# Side-chain changes in a nanobody directed at a Chloroflexales cupin

The target is a Cupin 2 conserved barrel domain protein from Chloroflexales: MNIEEVLHKVQHDGPATSINSEQLNVNLLHLSQGASIPQHINDELDVLFVVIQGTCKLFVDNQTTVLRTGMAAVVPAGRVRALRCTIGPLVYLTCHRRRAPLMPKIPERN

The starting binder is a nanobody (VHH): QVQLQESGGGLVQPGGSLRLSCAASGTTYGLNTMGWYRQAPGKERELVASIFDGGAMFYAESVEGRFTISRDNVKNTLYLQMNSLKPEDTAMYYCRDFGSNSWGQGTQVTVSS

Structure prediction before any mutation:
């Protein structure tokens, strides 16, 4: 993957491309200023975030971290997270281990 | 090599609904991020909705609240439920698997009175 080539072609927010292997999921994402990835949980795996370009706020539970170019963070499994681009364009990578096919999240069963 | 096949497009009146399906087959090592794109005549292809390998979902502003992406992991099928359709939603809709960078052939959605 050539990140510069991908960024030249990307015009829309959201996932731009992925590099996946047997053991790793790697996603490259693009967000315009003000765009967000909504609140969600990864309950199985830690996720590495690496900012390639721009600045974002990474929300983890009740904490906020500002990440800018060259900064990285790991969000542990089970934490509620969201992300907002504060200085666009934001380009960042996420990386985590491959998981087995996911079951849809279902209300708790008794 | 992942093969993608869309279905469910058609002609519908404004305010109507359609559900698109994208059947995936081929070798995979697990779940990949997937998405729906659309391309209207004379316009560039745009990402409409995506579902990350972890299940998080992203929607373009123009469709948020009207479209719902989902995935059946047992059937390896991606869905796009499209409600409250508008003439502006008229386009060829494509399924993409980001992990393999595979695209389907597309399914036409036409919204007109």
């Amino acid at each position: 993957m050539n990140i510069e080539e991908v960024l030249h072609k990307v015009q829309h927010d959201g996932p731009a491309t992925s590099i996946n292997s047997e053991q790793l999921n790697v996603n490259l994402l693009h967000l315009s200023q003000g765009a967000s990835i909504p609140q969600h949980i990864n309950d199985e795996l830690d996720v590495l975030f690496v900012v390639i370009q721009g600045t974002c706020k990474l929300f983890v539970d009740n904490q906020t971290t500002v990440l800018r170019t060259g900064m990285a963070a790991v969000v542990p499994a089970g934490r509620v997270r969201a992300l907002r681009c504060t200085i666009g364009p934001l380009v960042y990578l996420t990386c985590h281990r491959r998981r087995a096919p996911l079951m849809p999240k279902i209300p708790e069963r008794n | 090599q992942v093969q993608l096949q869309e279905s469910g497009g058609g002609l519908v009146q404004p305010g109507g609904s359609l559900r698109l399906s994208c059947a995936a087959s081929g070798t995979t090592y697990g779940l990949n991020t997937m998405g729906w794109y659309r391309q209207a005549p004379g316009k560039e292809r745009e990402l409409v909705a995506s579902i990350f390998d972890g299940g998080a979902m992203f929607y373009a502003e123009s469709v948020e609240g009207r479209f719902t992406i989902s995935r059946d992991n047992v059937k390896n099928t991606l869905y796009l439920q499209m409600n409250s359709l508008k003439p502006e939603d008229t386009a060829m809709y494509y399924c993409r698997d980001f992990g393999s960078n595979s695209w389907g052939q597309g399914t036409q959605v036409t919204v007109s009175s």

The site spans target strands carrying Ser18, Asn20, Asn25, Asn27, Leu29, Ile37, Thr94 and His96. Around them lie loop segments from His12 to Pro15, Pro38 to Leu45, and Arg98 to Leu102. In the starting model, the binder's CDR1 lies near target Arg98, CDR2 reaches from Asp13 to His96, and CDR3 sits beside Pro15 and Ala16.

All structures and binding effects described here are predicted by computation, and none has been measured. Numbering is sequential along each chain and follows no antibody scheme. Each mutant is built from and compared with the template, the best design so far.

## G99N

G99N, in CDR3, leaves the modelled interaction essentially unchanged. The glycine only grazes target Ser18 and Asn20, whereas the asparagine rests against Asn20. This closer contact brings no evident benefit, and the starting design remains the template.

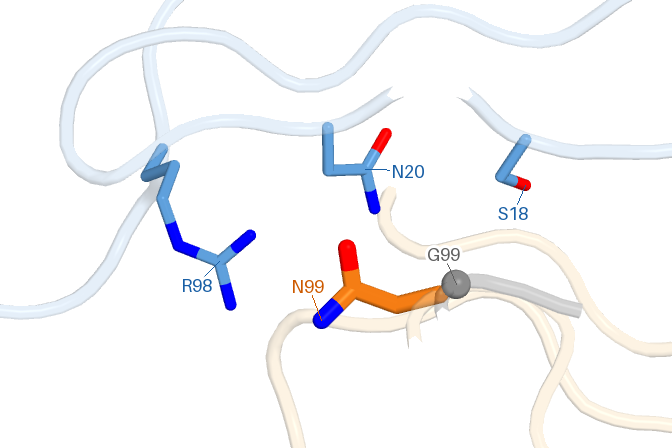
G99N near target Ser18, Asn20 and Arg98, with the old side chain in gray, the new one in orange and target residues in blue. Here and below, any dashes link polar atoms that lie close in one sampled model; the text follows the consensus of the predictions, so the two can differ.

## S50M and R96Q

Together, S50M and R96Q have a large negative predicted effect. In the template, Ser50 of CDR2 lies against target Pro15, and Arg96 of CDR3 hydrogen-bonds to the backbone of target Ala16. The mutant cannot be placed reliably on the target. Methionine may crowd Pro15, but the two changes are not separated, and neither is kept.

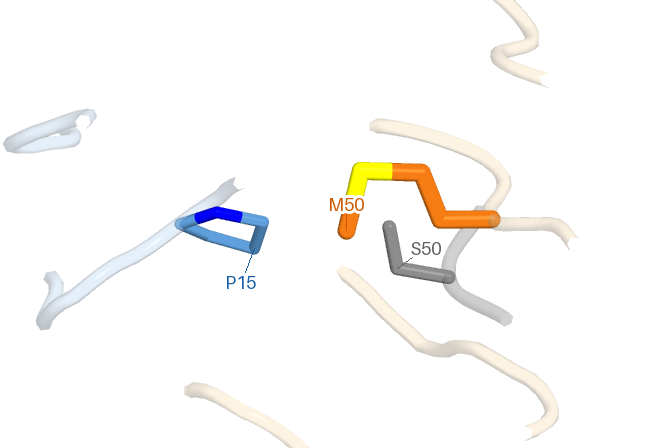
S50M beside target Pro15.

## F58V and F98G

With F58V and F98G, the modelled interaction gets much weaker. Phe58 of CDR2 normally covers target Asp13 and Gly14, while Phe98 of CDR3 covers Pro15 and Ala16. No dependable arrangement of the complex emerges without them, plausibly because the two rings supply much of the packing around this loop. The template keeps both.

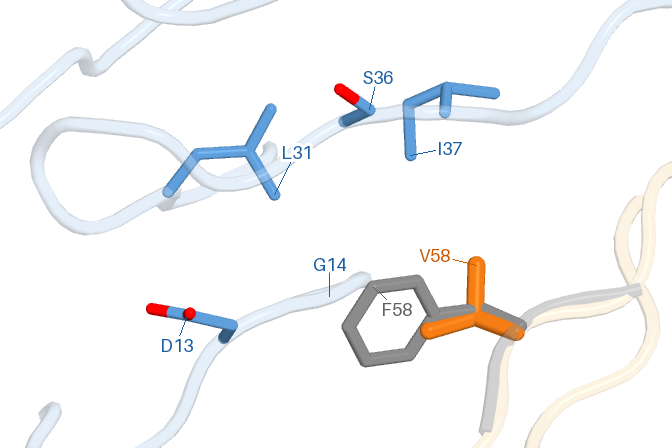
F58V, overlaid on the template's pose, near target Asp13, Gly14, Leu31, Ser36 and Ile37.

## S50A and F98S

For S50A with F98S, the predicted effect is strongly negative. Both original binder residues contact target Pro15, and the mutant's position is uncertain. Replacing a ring with a small polar group probably removes useful nonpolar contact with the proline, although loss of the Ser50 hydroxyl may also count. The pair is dropped.

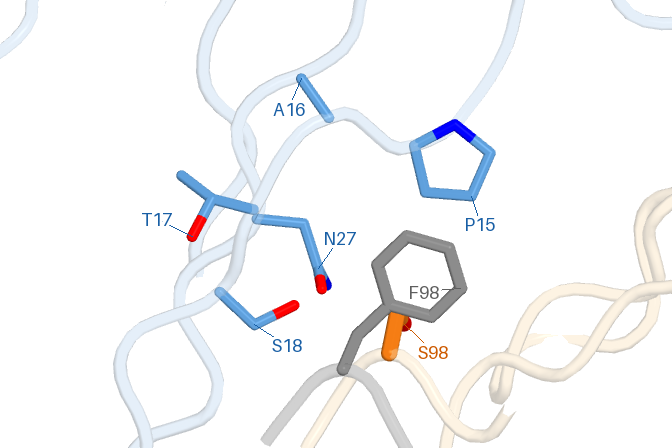
F98S near target Pro15, Ala16, Thr17, Ser18 and Asn27.

## F98L and G99P

The CDR3 changes F98L and G99P have a neutral predicted effect and are not retained. Binder Leu98 still meets target Pro15 but trades Ala16 for Thr17, and binder Pro99 settles against Ser18 and Asn20. A sizeable aliphatic side chain thus seems able to replace the ring, at least with proline beside it.

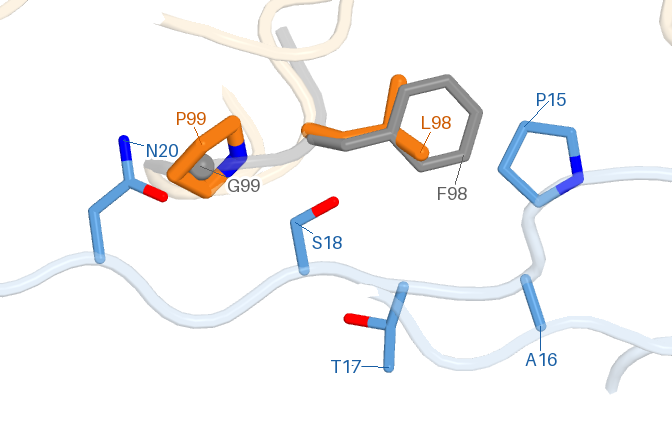
F98L and G99P along target Pro15 to Ser18 and Asn20.

## D53W

D53W makes the modelled interaction much weaker and is discarded. Asp53 of CDR2 hydrogen-bonds to target Asn25, Asn27 and His96, with a further bond from its backbone to Arg99. The mutant yields no trustworthy pose. Tryptophan cannot accept hydrogen bonds as a carboxylate does, and it may be too bulky for this polar patch.

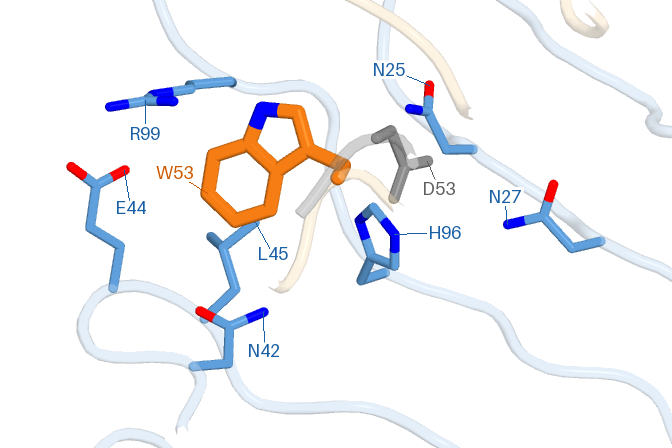
D53W among target Asn25, Asn27, Asn42, His96 and Arg99.

## M57T and F58L

Combining M57T and F58L in CDR2 makes little predicted difference, so the template stands. Binder residue 57 skims target Pro38 either way, and Leu58 holds target Asp13 but releases Gly14. As the binder shifts, its Leu31 and Asn32 lose hydrogen bonds. In possible compensation, its Tyr29 leans on target Arg98 and its Phe98 backbone bonds to Ser18 and Asn20.

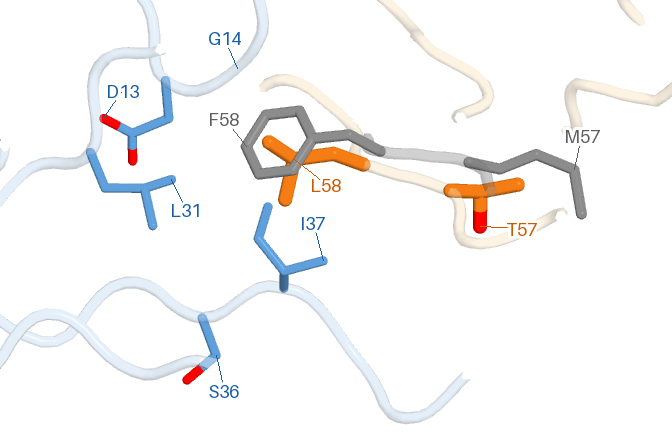
F58L and M57T, with target Asp13, Gly14, Leu31, Ser36 and Ile37.

## Y29F

Y29F has a positive predicted effect, and this mutant becomes the template. Tyr29 of CDR1 touches target Glu22 and bonds through its backbone to Arg98, whereas Phe29 has no consistent partner. Nearby, binder Leu31 gains packing against target Arg98 and Arg99. Removing the hydroxyl may therefore act indirectly, by letting CDR1 settle differently.

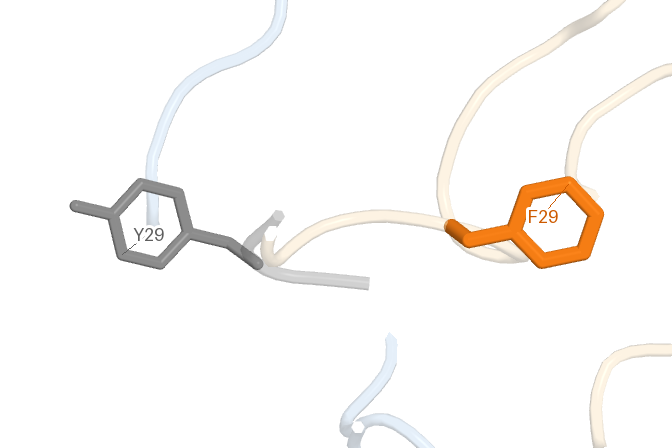
Y29F, with the previous binder overlaid on the new pose and no target residue near enough to draw.

## T28E and R96Y

After T28E and R96Y, the modelled interaction is about as strong as before, and neither change is kept. In CDR1, Glu28 lies against target Pro101, where threonine only brushed Arg98. In CDR3, Tyr96 gives up the hydrogen bond to target Ala16 and finds no lasting replacement. The gain and loss may cancel, or both may be minor.

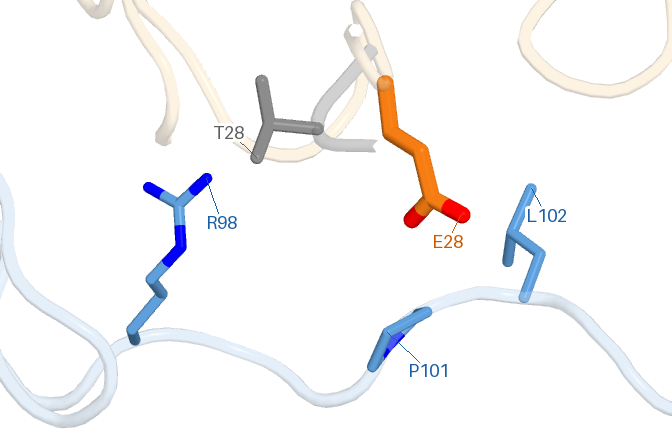
T28E near target Arg98, Pro101 and Leu102.

## N32D

The predicted effect of N32D, in CDR1, is neutral. The asparagine hydrogen-bonds to target Asn20 and Arg98; aspartate preserves the first contact and turns the second into a salt bridge. The cost of stripping water from a charged group may offset that attraction. The template retains Asn32.

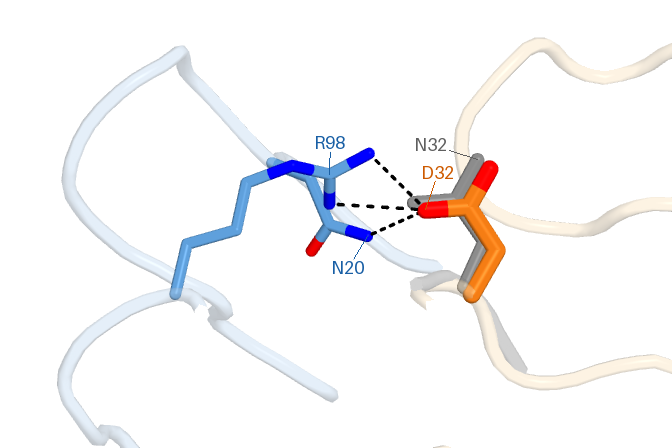
N32D beside target Asn20 and Arg98.

## T28Y

With T28Y, the modelled interaction gets weaker, so threonine stays. The tyrosine makes only the same glancing contact with target Arg98, while binder Leu31 loses its packing against target Arg98 and Pro101. The larger side chain appears to disturb CDR1 without contributing a useful contact of its own.

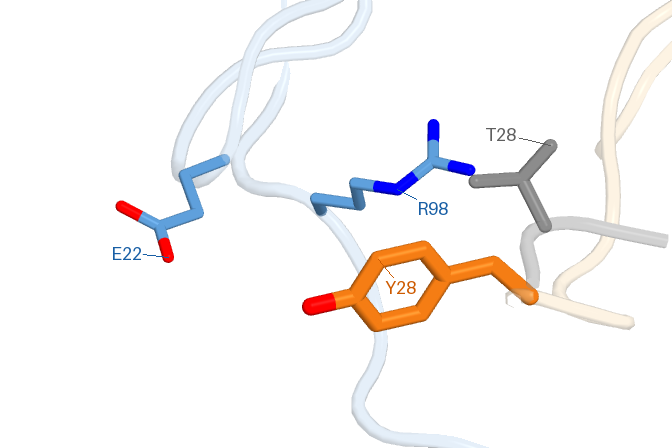
T28Y near target Glu22 and Arg98.

## F58Q and F98V

F58Q paired with F98V has a large negative predicted effect and is set aside. In this template, binder Phe58 contacts target Asp13, Gly14 and Leu31, and binder Phe98 contacts Pro15 and Ala16. The mutant has no well-defined placement. Polar glutamine and short valine probably cover this surface poorly, though their shares of the loss are unknown.

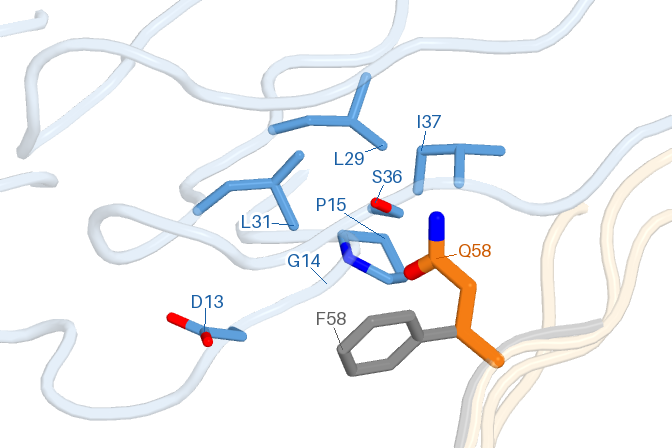
F58Q, overlaid on the template's pose, near target Asp13 to Pro15, Leu29, Leu31, Ser36 and Ile37.

## G55A and G99S

G55A and G99S make the modelled interaction much stronger, and both enter the template. Ala55 of CDR2 lightly touches target His40, Ile41 and Asn42, where glycine had no regular contact. Ser99 of CDR3 turns a marginal approach to target Asn20 into a hydrogen bond.

Elsewhere, binder Asp53 gains hydrogen bonds to target Thr94 and, through its backbone, Asn42, while binder Leu31 exchanges target Pro101 for Leu45. Both lose their bonds to target Asn25. Replacing two glycines may also stiffen the loops, but neither change can be credited alone.

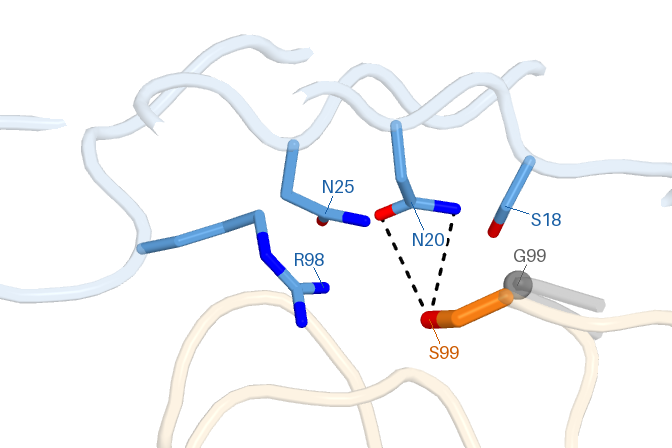
G99S near target Ser18, Asn20, Asn25 and Arg98.

## D53E and F98W

When D53E accompanies F98W, the modelled interaction gets far weaker, and the template is unchanged. The binder moves, and its Glu53 leaves target Asn27, Thr94 and His96, forming hydrogen bonds with His40 and Asn42 and a salt bridge with Arg81. Binder Trp98 stays on target Pro15 and bonds to its backbone but loses Ala16 and Thr17, and binder Phe58 loses Ser36. One or both larger side chains may fit the previous pose badly, outweighing the new polar contacts.

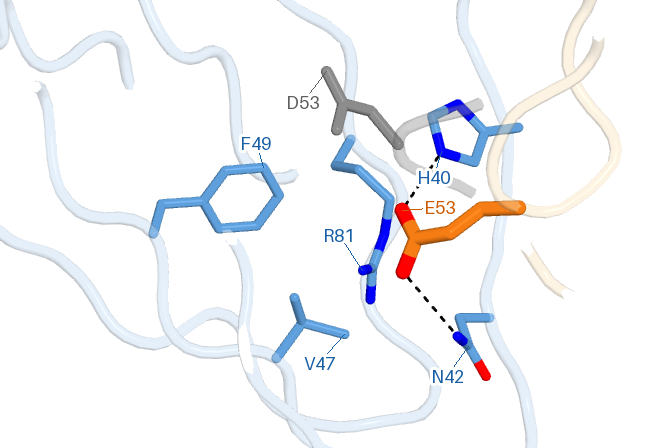
D53E, with the previous binder overlaid on the new pose, near target His40, Asn42, Val47, Phe49 and Arg81.

## G30R and N32D

For G30R with N32D, the predicted effect is positive, and both CDR1 changes are carried forward. Unlike the uninvolved glycine, Arg30 forms a salt bridge with target Glu44 and lies along Arg99. Binder Asp32 replaces a hydrogen bond to target Arg98 with salt bridges to Arg98 and Arg99, and also contacts Asn25.

Binder Thr33 and Asn76 gain packing against target Ser18 and Leu102, respectively. However, binder Leu31 loses target Leu45 and Arg98, and framework Arg71 comes near the similarly charged target Arg99. Because N32D alone is neutral in an earlier template, the gain may depend on Arg30 or on the altered surroundings.

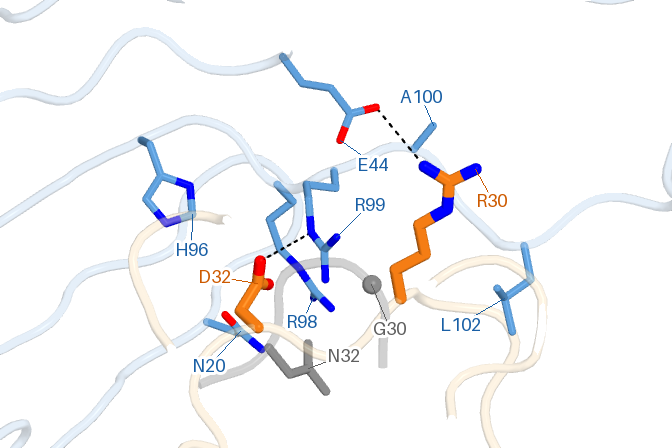
G30R and N32D among target Asn20, Glu44, Arg98, Arg99 and Leu102.

## D32G

D32G has a negative predicted effect, so aspartate remains. Glycine forfeits the salt bridges to target Arg98 and Arg99 and the contact with Asn25, and scarcely reaches Asn20. Binder Thr33 also loses target Ser18, and binder Asn76 loses Leu102. In this template, Asp32 seems both to pair with the target's charges and to position its neighbours.

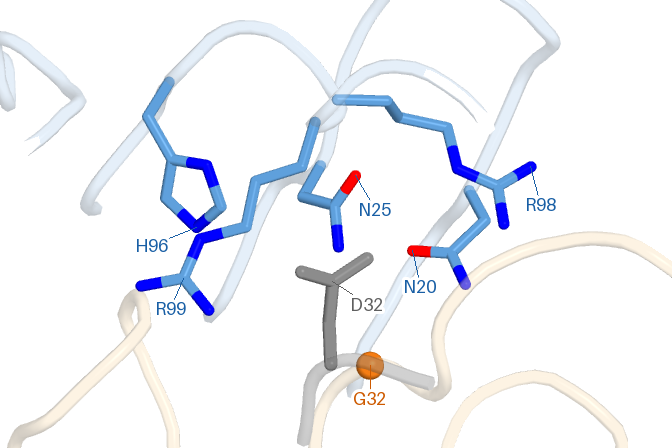
D32G near target Asn20, Asn25, His96, Arg98 and Arg99.

## D53Y

With D53Y, the modelled interaction gets weaker, and the change is not adopted. The tyrosine fits against target Leu29, Phe49, Tyr92 and Thr94, hydrogen-bonds to Tyr92 and keeps the backbone bond to Asn42. The aspartate's bonds to target Asn27 and Thr94 disappear. Binder Asp32 picks up bonds to target Asn27 and His96, while binder Thr33 loses packing against Ser18. The added aromatic contact apparently does not replace a compact carboxylate among polar partners.

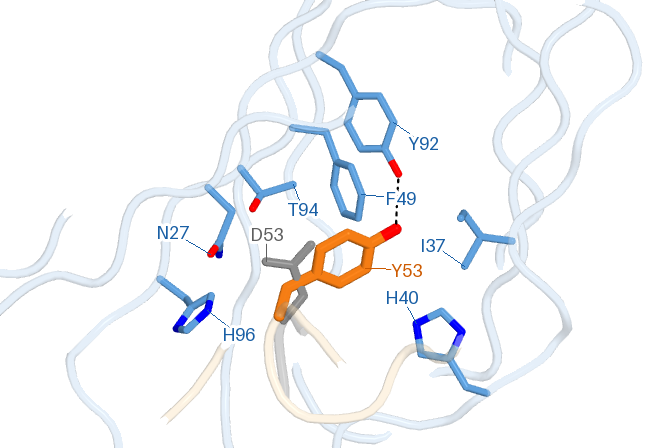
D53Y among target Asn27, Phe49, Tyr92, Thr94 and His96.

## The design carrying Y29F, G30R, N32D, G55A and G99S

The best design overall has this sequence: QVQLQESGGGLVQPGGSLRLSCAASGTTFRLDTMGWYRQAPGKERELVASIFDGAAMFYAESVEGRFTISRDNVKNTLYLQMNSLKPEDTAMYYCRDFSSNSWGQGTQVTVSS

Its modelled interaction is much stronger than that of the starting nanobody, and its interface is predicted with confidence.

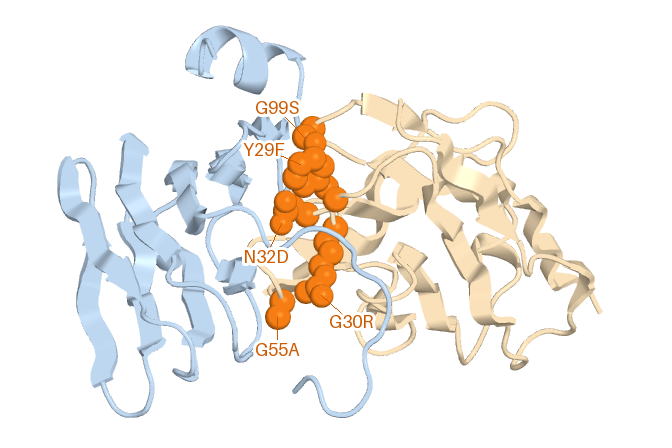
The whole final complex, with the target in pale blue, the binder in pale orange and side chains that differ from the start as orange spheres.

## What the predictions favor

Around target Pro15, Leu29 and Ile37, the predictions favor substantial hydrophobic side chains, supplied by binder Phe52, Phe58 and Phe98. Leucine is tolerated at 58 or 98 in the pairs examined. Every mutant with glycine, serine, valine or tryptophan at 98 fares much worse, although each carries a second change.

On the polar strands, the models favor short hydrogen-bonding groups. Binder Asp53 engages target Asn27 and Thr94, and binder Thr33 engages Ser18 and Asn27. Binder Ser99, favored together with Ala55, reaches target Asn20. In CDR1, the preference is for phenylalanine over tyrosine at 29 and for complementary charges, with Arg30 facing target Glu44 and Asp32 facing target Arg98 and Arg99.

The predictions argue against aromatic residues at binder position 53, tyrosine at 28, glycine at 32, the S50M and R96Q pair, and shrinking Phe58 and Phe98 together. New contacts often bring no predicted gain, so each is best weighed against what the rest of the interface loses.